# Designing a minibinder along a strand of ecotin

A proline sits at the entrance to a short β-strand in ecotin from Chryseobacterium lacus, its ring offering a small, rigid, nonpolar surface. That proline, the strand and the nearby loops form the site for an 85-residue minibinder. Every complex described here is a computed model, and every binding outcome is a prediction drawn from those models, not a measurement.

The target sequence: MKLKKTFLSIATLFSLSTIAQTEPKYPELTQNMKRVDLLIPKIQDPENYRVEVRFGTEVKISECENTRSFDFNIKNLKKDFGLPNRYMYYYIGENQPIQILTFTETKECNPDKQITKKVLSDQNIFIENIATQPTPFFIPKTWTVEYRLWKVHTDFKTAK

The starting binder: QQLEEEFDLDDGPRLRIEFEQEAEPDQRLISLRLILEEEEDGEERERTARLIILYAPDFEISEEELEDIIEDHVERFRRFFRRRR

Structure prediction before any mutation:
């Protein structure tokens, strides 16, 4: 009885530890969400790099319309850690509206023709973590994640 | 369902907003036409932009959130066309 009780308590702690050994506990995916993993190839000197991330989605607009971006509020991007390993992940709530401003152009165009255009987030983020494990992004199914690396070009110099 | 609201911009052009909401229950789109009306040398000019709001299929956007989104974009739209101030 006492050993069984201790085993259940230890099993609970070991179960959390066992889960951590294979994969951290991440949010459950809903029907409208997906997981996209960002894995940066191994870098020998990661302190000299920054990772820029932007999001994309698609919108159907008239051939006579133009747009470049959708409104992205960086405050809606949540950052948290998967337990028990504390691996970082990012999350965008599925209930956040996407706001796209389009303009009518004066070029020759067919106003009745619809086109699908990719729009990019109007604010990019920089992530500090160049980890050896994937960094998950939990985002709406219709979104994409794009990234690029920035490298330090020169050291600090004293202005003269 | 179409709703119309009209806004006067200071001493400048008049801003009109037309709501174009998709009628289907499964469509998760609200479209707003932003129409800036100007008079120049007795000619009436219109510049049109469209604000498209996409949201999750099982989500209802609150009136407060919709009003906030509209207010933010009305201000951006006013600044974009405020050349003669």
């Amino acid at each position: 009885m006492k050993l069984k009780k201790t085993f259940l308590s230890i099993a609970t702690l070991f179960s959390l530890s066992t889960i951590a050994q294979t994969e951290p506990k991440y949010p459950e995916l809903t029907q409208n969400m997906k997981r996209v993993d960002l894995l940066i190839p191994k870098i020998q000197d990661p302190e000299n790099y920054r990772v820029e991330v932007r999001f994309g989605t698609e919108v159907k607009i008239s051939e006579c319309e133009n747009t470049r971006s959708f409104d992205f509020n960086i405050k809606n991007l949540k950052k948290d850690f998967g337990l028990p390993n504390r691996y970082m992940y990012y999350y965008i709530g599925e209930n956040q509206p996407i706001q796209i401003l389009t303009f009518t152009e004066t070029k020759e165009c067919n106003p009745d023709k619809q086109i699908t255009k990719k729009v990019l987030s109007d604010q990019n983020i920089f992530i500090e973590n160049i980890a050896t494990q994937p960094t998950p992004f939990f985002i709406p199914k219709t979104w994409t994640v794009e990234y690029r690396l920035w490298k330090v070009h020169t050291d600090f110099k004293t202005a003269k | 369902q179409q709703l119309e609201e009209e806004f006067d911009l200071d001493d400048g052009p008049r801003l009109r907003i037309e709501f174009e909401q998709e009628a289907e229950p499964d469509q998760r789109l609200i479209s707003l036409r932003l129409i800036l009306e100007e008079e120049e040398d007795g000619e009436e000019r219109e510049r049109t932009a469209r604000l498209i709001i996409l949201y999750a299929p099982d989500f209802e956007i609150s009136e407060e959130e919709l009003e906030d989104i509209i207010e933010d974009h009305v201000e951006r739209f006013r600044r974009f066309f405020r050349r003669r101030r």

In the starting model, the binder's fourth strand pairs with the target's, forming backbone hydrogen bonds from binder Arg50, Ile52 and Leu54 to target Thr102, Ile100 and Ile98, respectively. The binder's helix lies alongside, reaching target Pro97, Gln99 and Asp71. Each mutant is made from, and compared with, the best design so far, called the reference. All replacements are in the binder.

## The ends of the paired strand

Asp58Leu changes a binder loop residue whose negative charge sits close to another, on target Glu94. Predicted binding is weaker, and the starting design remains the reference. The mutant cannot be placed reliably on the target, so its contacts offer no explanation. Removing an apparent repulsion is not automatically a gain.

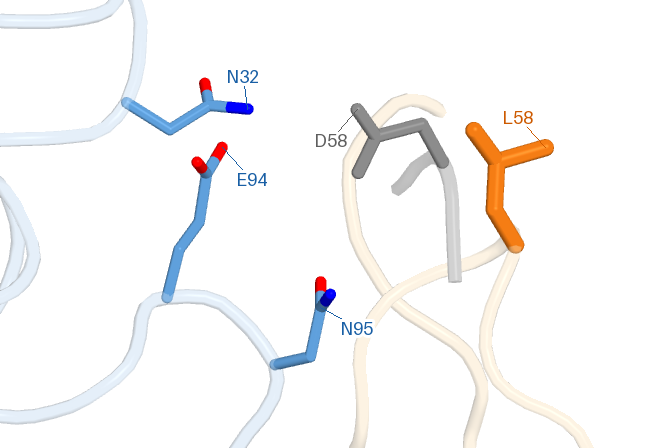
Asp58Leu near target Asn32, Glu94 and Asn95, with the old side chain in gray, the new one in orange and target residues in blue. The close-ups each come from a single predicted structure, whose polar contacts are dashed; a bond that most other predictions lack is treated as absent in the text.

Arg50Met, Ile52Glu and Arg76Ile come together. In the reference, Arg50 forms a salt bridge with target Glu65, Ile52 rests against target Val59, and Arg76 forms a salt bridge with target Asp71. This mutant is predicted to bind far more weakly and is dropped. No dependable arrangement of the complex emerges. Giving up the salt bridges and putting a charge against a valine could each be costly, but their effects cannot be separated here.

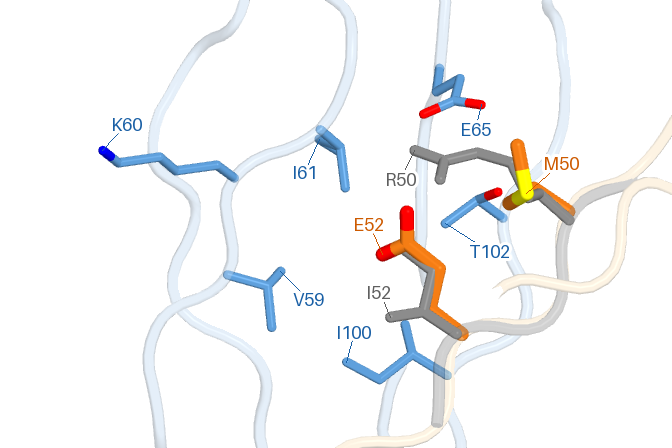
Ile52Glu and Arg50Met, with target Val59, Glu65, Ile100 and Thr102.

## Nonpolar side chains around the rim

Phe80Leu alters a helix position that has no consistent contact with the target. The replacement is predicted to be harmless but brings no gain, so Phe80 stays. The leucine does lie against target Phe103, which suggests that simply reaching this ring is not enough.

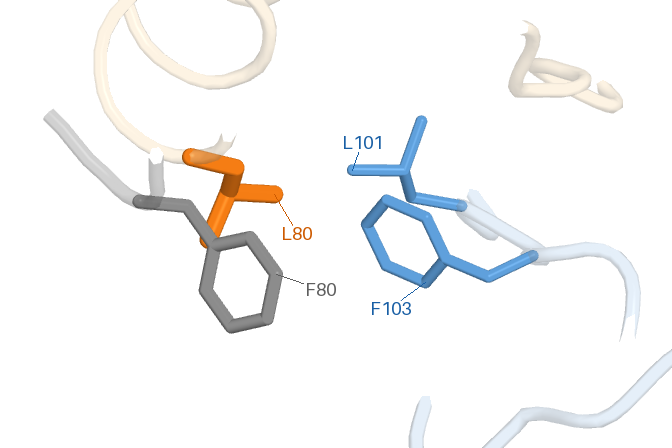
Phe80Leu beside target Leu101 and Phe103.

In the binder loop after the fourth strand, Ile61Thr replaces a side chain that just grazes target Pro97. Predicted binding is about the same, and the reference is unchanged. The smaller, more polar threonine has no lasting contact with the target, so the original touch probably contributes little at this stage.

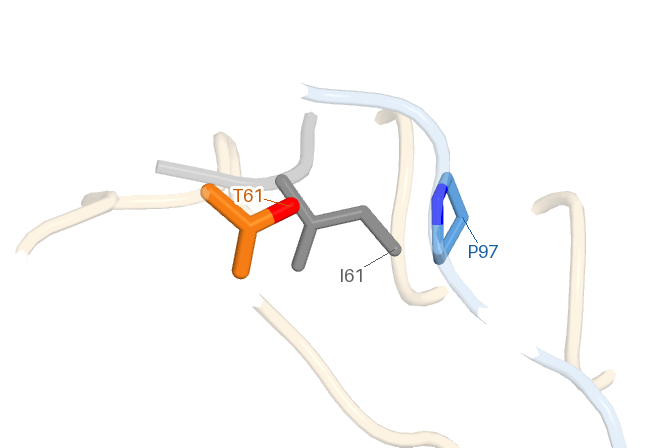
Ile61Thr and target Pro97.

Ile53Leu moves a branch point in a strand residue that lightly brushes target Pro97 and Ile98. The mutant is predicted to bind about as tightly as the reference and is not kept. Leucine settles against target Gln99, apparently exchanging marginal contacts for something of similar worth.

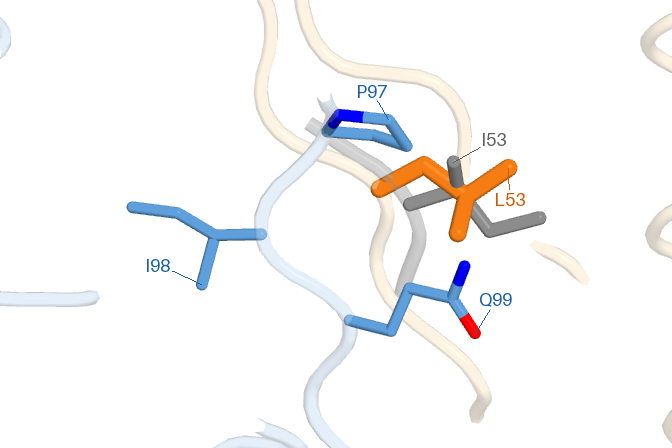
Ile53Leu alongside target Pro97, Ile98 and Gln99.

## Opposite target Glu65

Arg50Ala cuts the side chain that pairs with target Glu65 down to a methyl group, at a position whose backbone bonds to target Thr102. Predicted binding is much weaker, and the arginine is retained. The model no longer settles on a trustworthy complex. Alanine can still make backbone hydrogen bonds, so the loss likely comes from the side chain, through its interaction with Glu65 or its support of the strand.

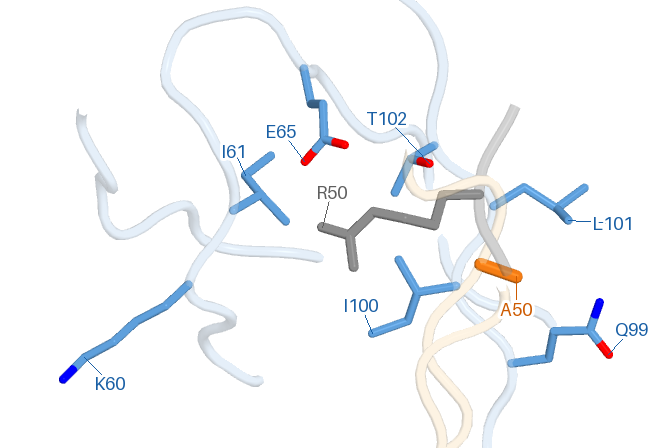
Arg50Ala among target Lys60, Ile61, Glu65 and the strand from Gln99 to Thr102.

Arg50Gln puts a neutral amide in place of the same partner of target Glu65. This mutant is predicted to bind more weakly, and the reference again stands. Its position on the target is also uncertain. The penalty is smaller than with alanine, perhaps because glutamine keeps some length and hydrogen-bonding ability.

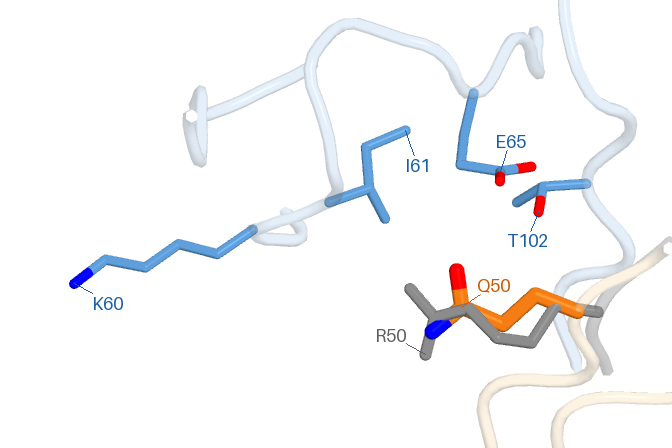
Arg50Gln with target Lys60, Ile61, Glu65 and Thr102.

## Around the rings of target Phe103 and Pro97

Phe80Tyr adds a hydroxyl to the helix phenylalanine that lacks a regular partner on the target. The replacement is predicted to be helpful, and this mutant becomes the reference. Tyr80 leans on target Phe103, binder Phe81 joins it there, and binder His73 gains contact with target Leu101. Since leucine also reaches Phe103 without benefit, the advantage may lie in how tyrosine seats the surrounding helix.

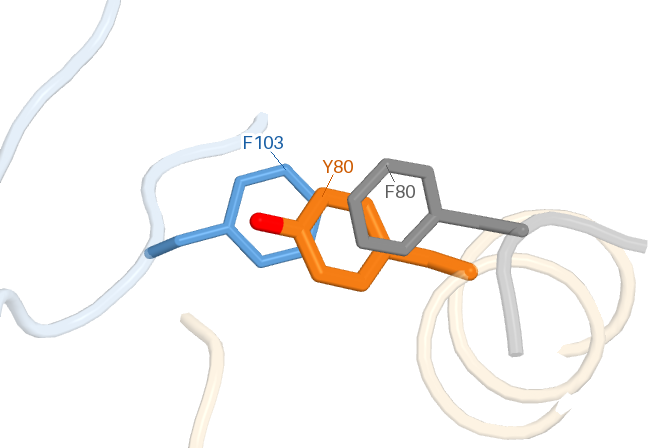
Phe80Tyr next to target Phe103.

Phe59Tyr makes the same chemical change in the binder loop, where the phenylalanine currently touches target Asn95 and Pro97. Predicted binding is stronger, so Tyr59 is carried forward with Tyr80. The new ring stays on Pro97 but leaves Asn95, while binder Ala56 comes against target Asn32. A ring with a polar tip may suit this mix of proline and amides, letting the loop sit more favorably.

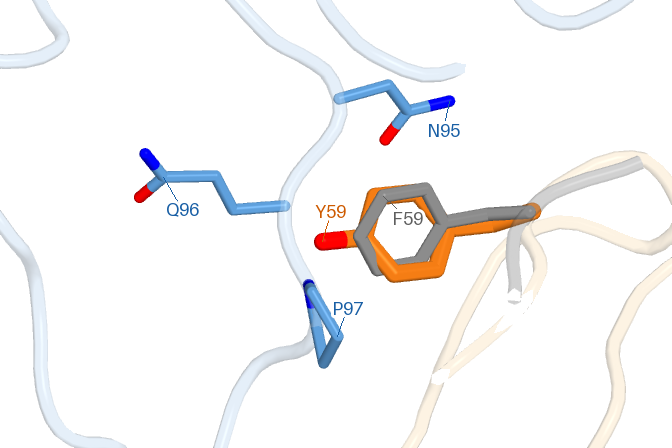
Phe59Tyr with target Asn95, Gln96 and Pro97.

Tyr59Met exchanges that ring on target Pro97 for a flexible, sulfur-containing chain. The change is predicted to be harmful, and tyrosine stays. Methionine spreads over target Asn95, Gln96 and Pro97, but binder Leu54 loses its packing against target Ile98. Touching more residues need not mean fitting better: a flat, rigid ring plausibly matches the proline more closely and steadies the neighboring strand.

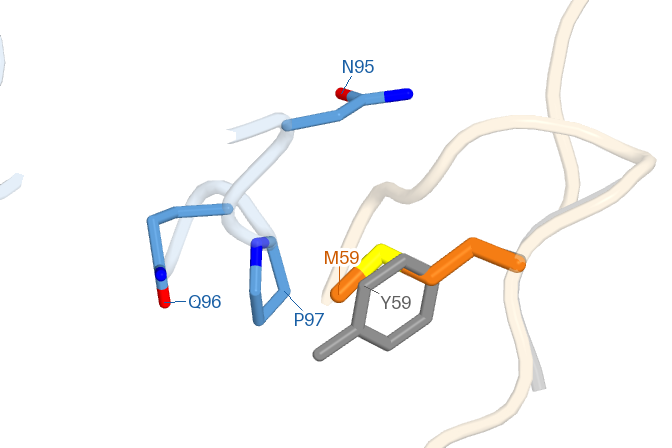
Tyr59Met with target Asn95, Gln96 and Pro97.

## The binder's sheet and its loops

Ile53Phe and Asp58Phe introduce aromatic rings in the strand and the loop. In the current reference, Ile53 only skims target Pro97, Ile98 and Gln99, while Asp58 makes a hydrogen bond to target Asn32. Predicted binding is far weaker, and neither replacement is kept.

Phe53 presses on Gln99, Phe58 finds no stable partner, and the binder shifts. Its Tyr59 and Ile61 come off Pro97, and its Gln27 loses a hydrogen bond to target Thr142. Extra bulk at position 53 may be responsible, though losing Asp58 is also suspect given the Asp58Leu result.

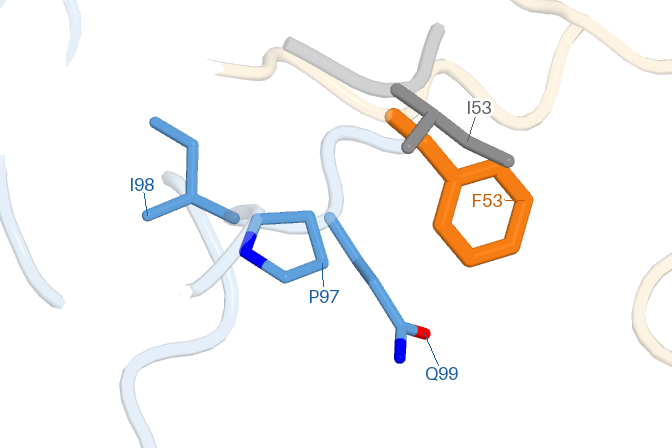
Ile53Phe beside target Pro97, Ile98 and Gln99.

The next mutant combines Asp26Tyr, at a loop residue in faint contact with target Thr142, and Arg50Asp, which reverses the charge facing target Glu65. It is predicted to bind more weakly and is set aside.

Tyr26 lies against target Lys141. Asp50 keeps the backbone pairing with target Thr102 but brings a negative charge close to Glu65. The binder moves, losing the packing of its Ala49 on target Phe103 and its His73 on target Gln99. Meanwhile, binder Arg33 takes up a salt bridge with Glu65, which may partly offset the repulsion. The charge reversal is the likelier cause of the loss, although it is not tested alone.

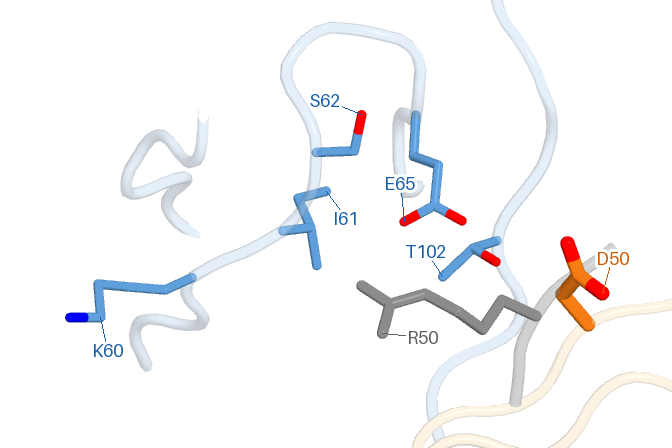
Arg50Asp near target Lys60, Ile61, Ser62, Glu65 and Thr102.

Leu29Arg, Leu32Ile and Arg50His span the binder's third and fourth strands. Neither leucine has a persistent target contact, whereas Arg50 both lies against target Glu65 and pairs with its charge. This mutant is predicted to bind more tightly, and all three replacements enter the reference.

His50 rests on Glu65 and hydrogen-bonds to it, preserving the backbone pairing with target Thr102. Arg29 makes a hydrogen bond to the backbone of target Lys60, Ile32 still has no regular target partner, and binder Gln27 loses its bond to target Thr142. The gain cannot be assigned to one replacement. Still, arginine at position 50 is dispensable in this setting, probably because histidine engages the same glutamate in another way.

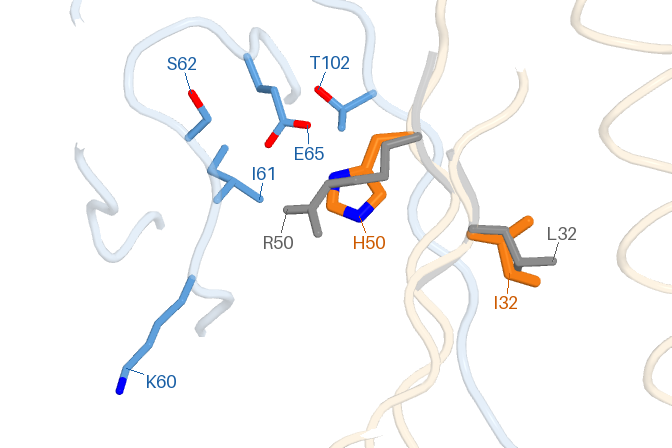
Arg50His and Leu32Ile, with target Lys60, Ile61, Ser62, Glu65 and Thr102.

## Where the helix meets the target strand

His73Asn and Phe77Ala shrink two helix residues. His73 hydrogen-bonds to target Asp71 and contacts target Gln99 and Leu101, while Phe77 scarcely reaches target Phe103. Predicted binding is stronger, and the pair is carried forward.

Asn73 now makes a hydrogen bond to Gln99, and Ala77 fits against Phe103. That alanine makes better contact than the much larger phenylalanine suggests that trimming bulk lets the helix nestle closer. Either replacement, or both, could account for the improvement.

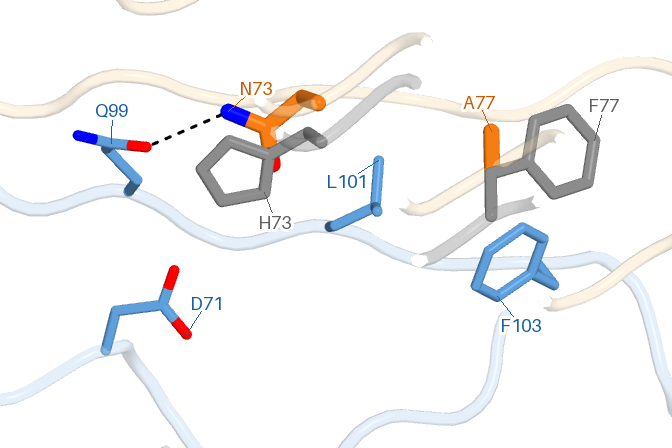
His73Asn and Phe77Ala, with target Asp71, Gln99, Leu101 and Phe103.

Ala49Pro, Arg76Glu and Tyr80Phe change the strand and helix together. Ala49 and Tyr80 both sit against target Phe103, and Arg76 lies on target Leu101 while forming its salt bridge with target Asp71. The combination is predicted to be very harmful, so the reference holds.

Pro49 makes only glancing contact with target Leu101 and Thr102, and neither Glu76 nor Phe80 keeps hold of the target. Some packing appears elsewhere, including binder Leu51 on Leu101, but binder His50, Ala56 and Tyr59 lose theirs on target Glu65, Asn32 and Pro97, respectively. Each replacement is a plausible contributor: proline tends to distort strands, glutamate cannot form a salt bridge with aspartate, and Phe80 undoes an earlier predicted gain.

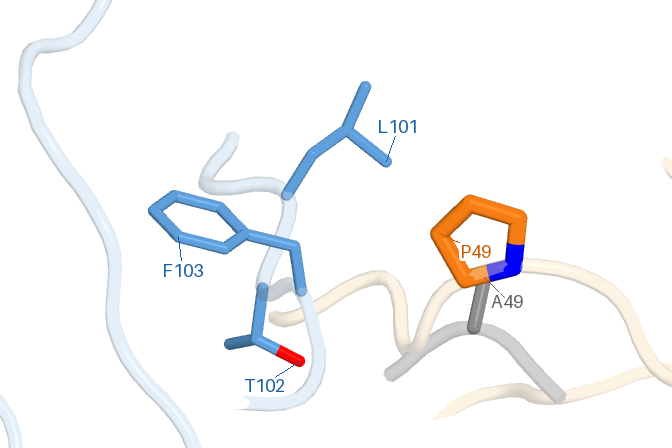
Ala49Pro beside target Leu101, Thr102 and Phe103.

## The interface as a whole

The best design is the reference established by His73Asn and Phe77Ala. It also carries Leu29Arg, Leu32Ile, Arg50His, Phe59Tyr and Phe80Tyr. It is predicted to bind far more tightly than the starting binder, and its interface is modelled with confidence.

Its sequence: QQLEEEFDLDDGPRLRIEFEQEAEPDQRRISIRLILEEEEDGEERERTAHLIILYAPDYEISEEELEDIIEDNVERARRYFRRRR

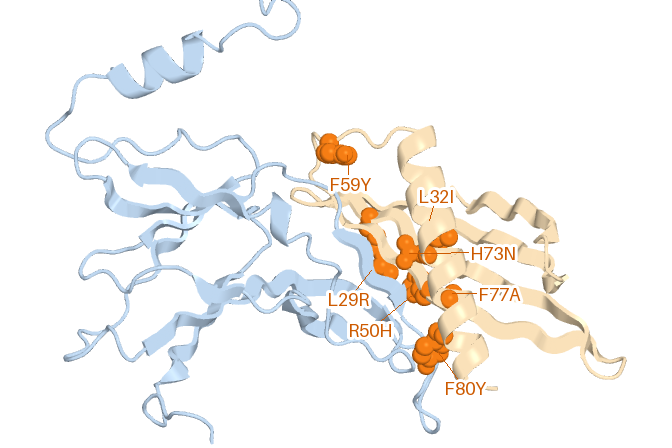
The whole final complex, with the target in pale blue, the binder in pale orange and side chains that differ from the start as orange spheres.

The predictions favor a binder built around strand pairing, with positions 50, 52 and 54 bonded to the backbone of target Thr102, Ile100 and Ile98. Nonpolar side chains at binder positions 52 and 54 cover target Val59. Position 50 does best with a side chain that engages target Glu65, either arginine or, in the combination tried, histidine. Binder Arg29 adds a link to the backbone of target Lys60, though its separate value is unknown.

At both ends of the strand, the models prefer tyrosine: binder position 59 against target Pro97, and position 80 against target Phe103, where binder Ala49, Ala77 and Phe81 also gather. The favored design keeps polar partners matched, with binder Asp58 at target Asn32, Asn73 at target Gln99 and the positive Arg76 at target Asp71.

Single replacements argue against alanine or glutamine at binder position 50, leucine at 58 and methionine at 59. With less certainty, because they appear only in combinations, the predictions also discourage acidic residues facing target Glu65, Asp71 or Val59, phenylalanine at binder positions 53 and 58, and proline within the binder's pairing strand.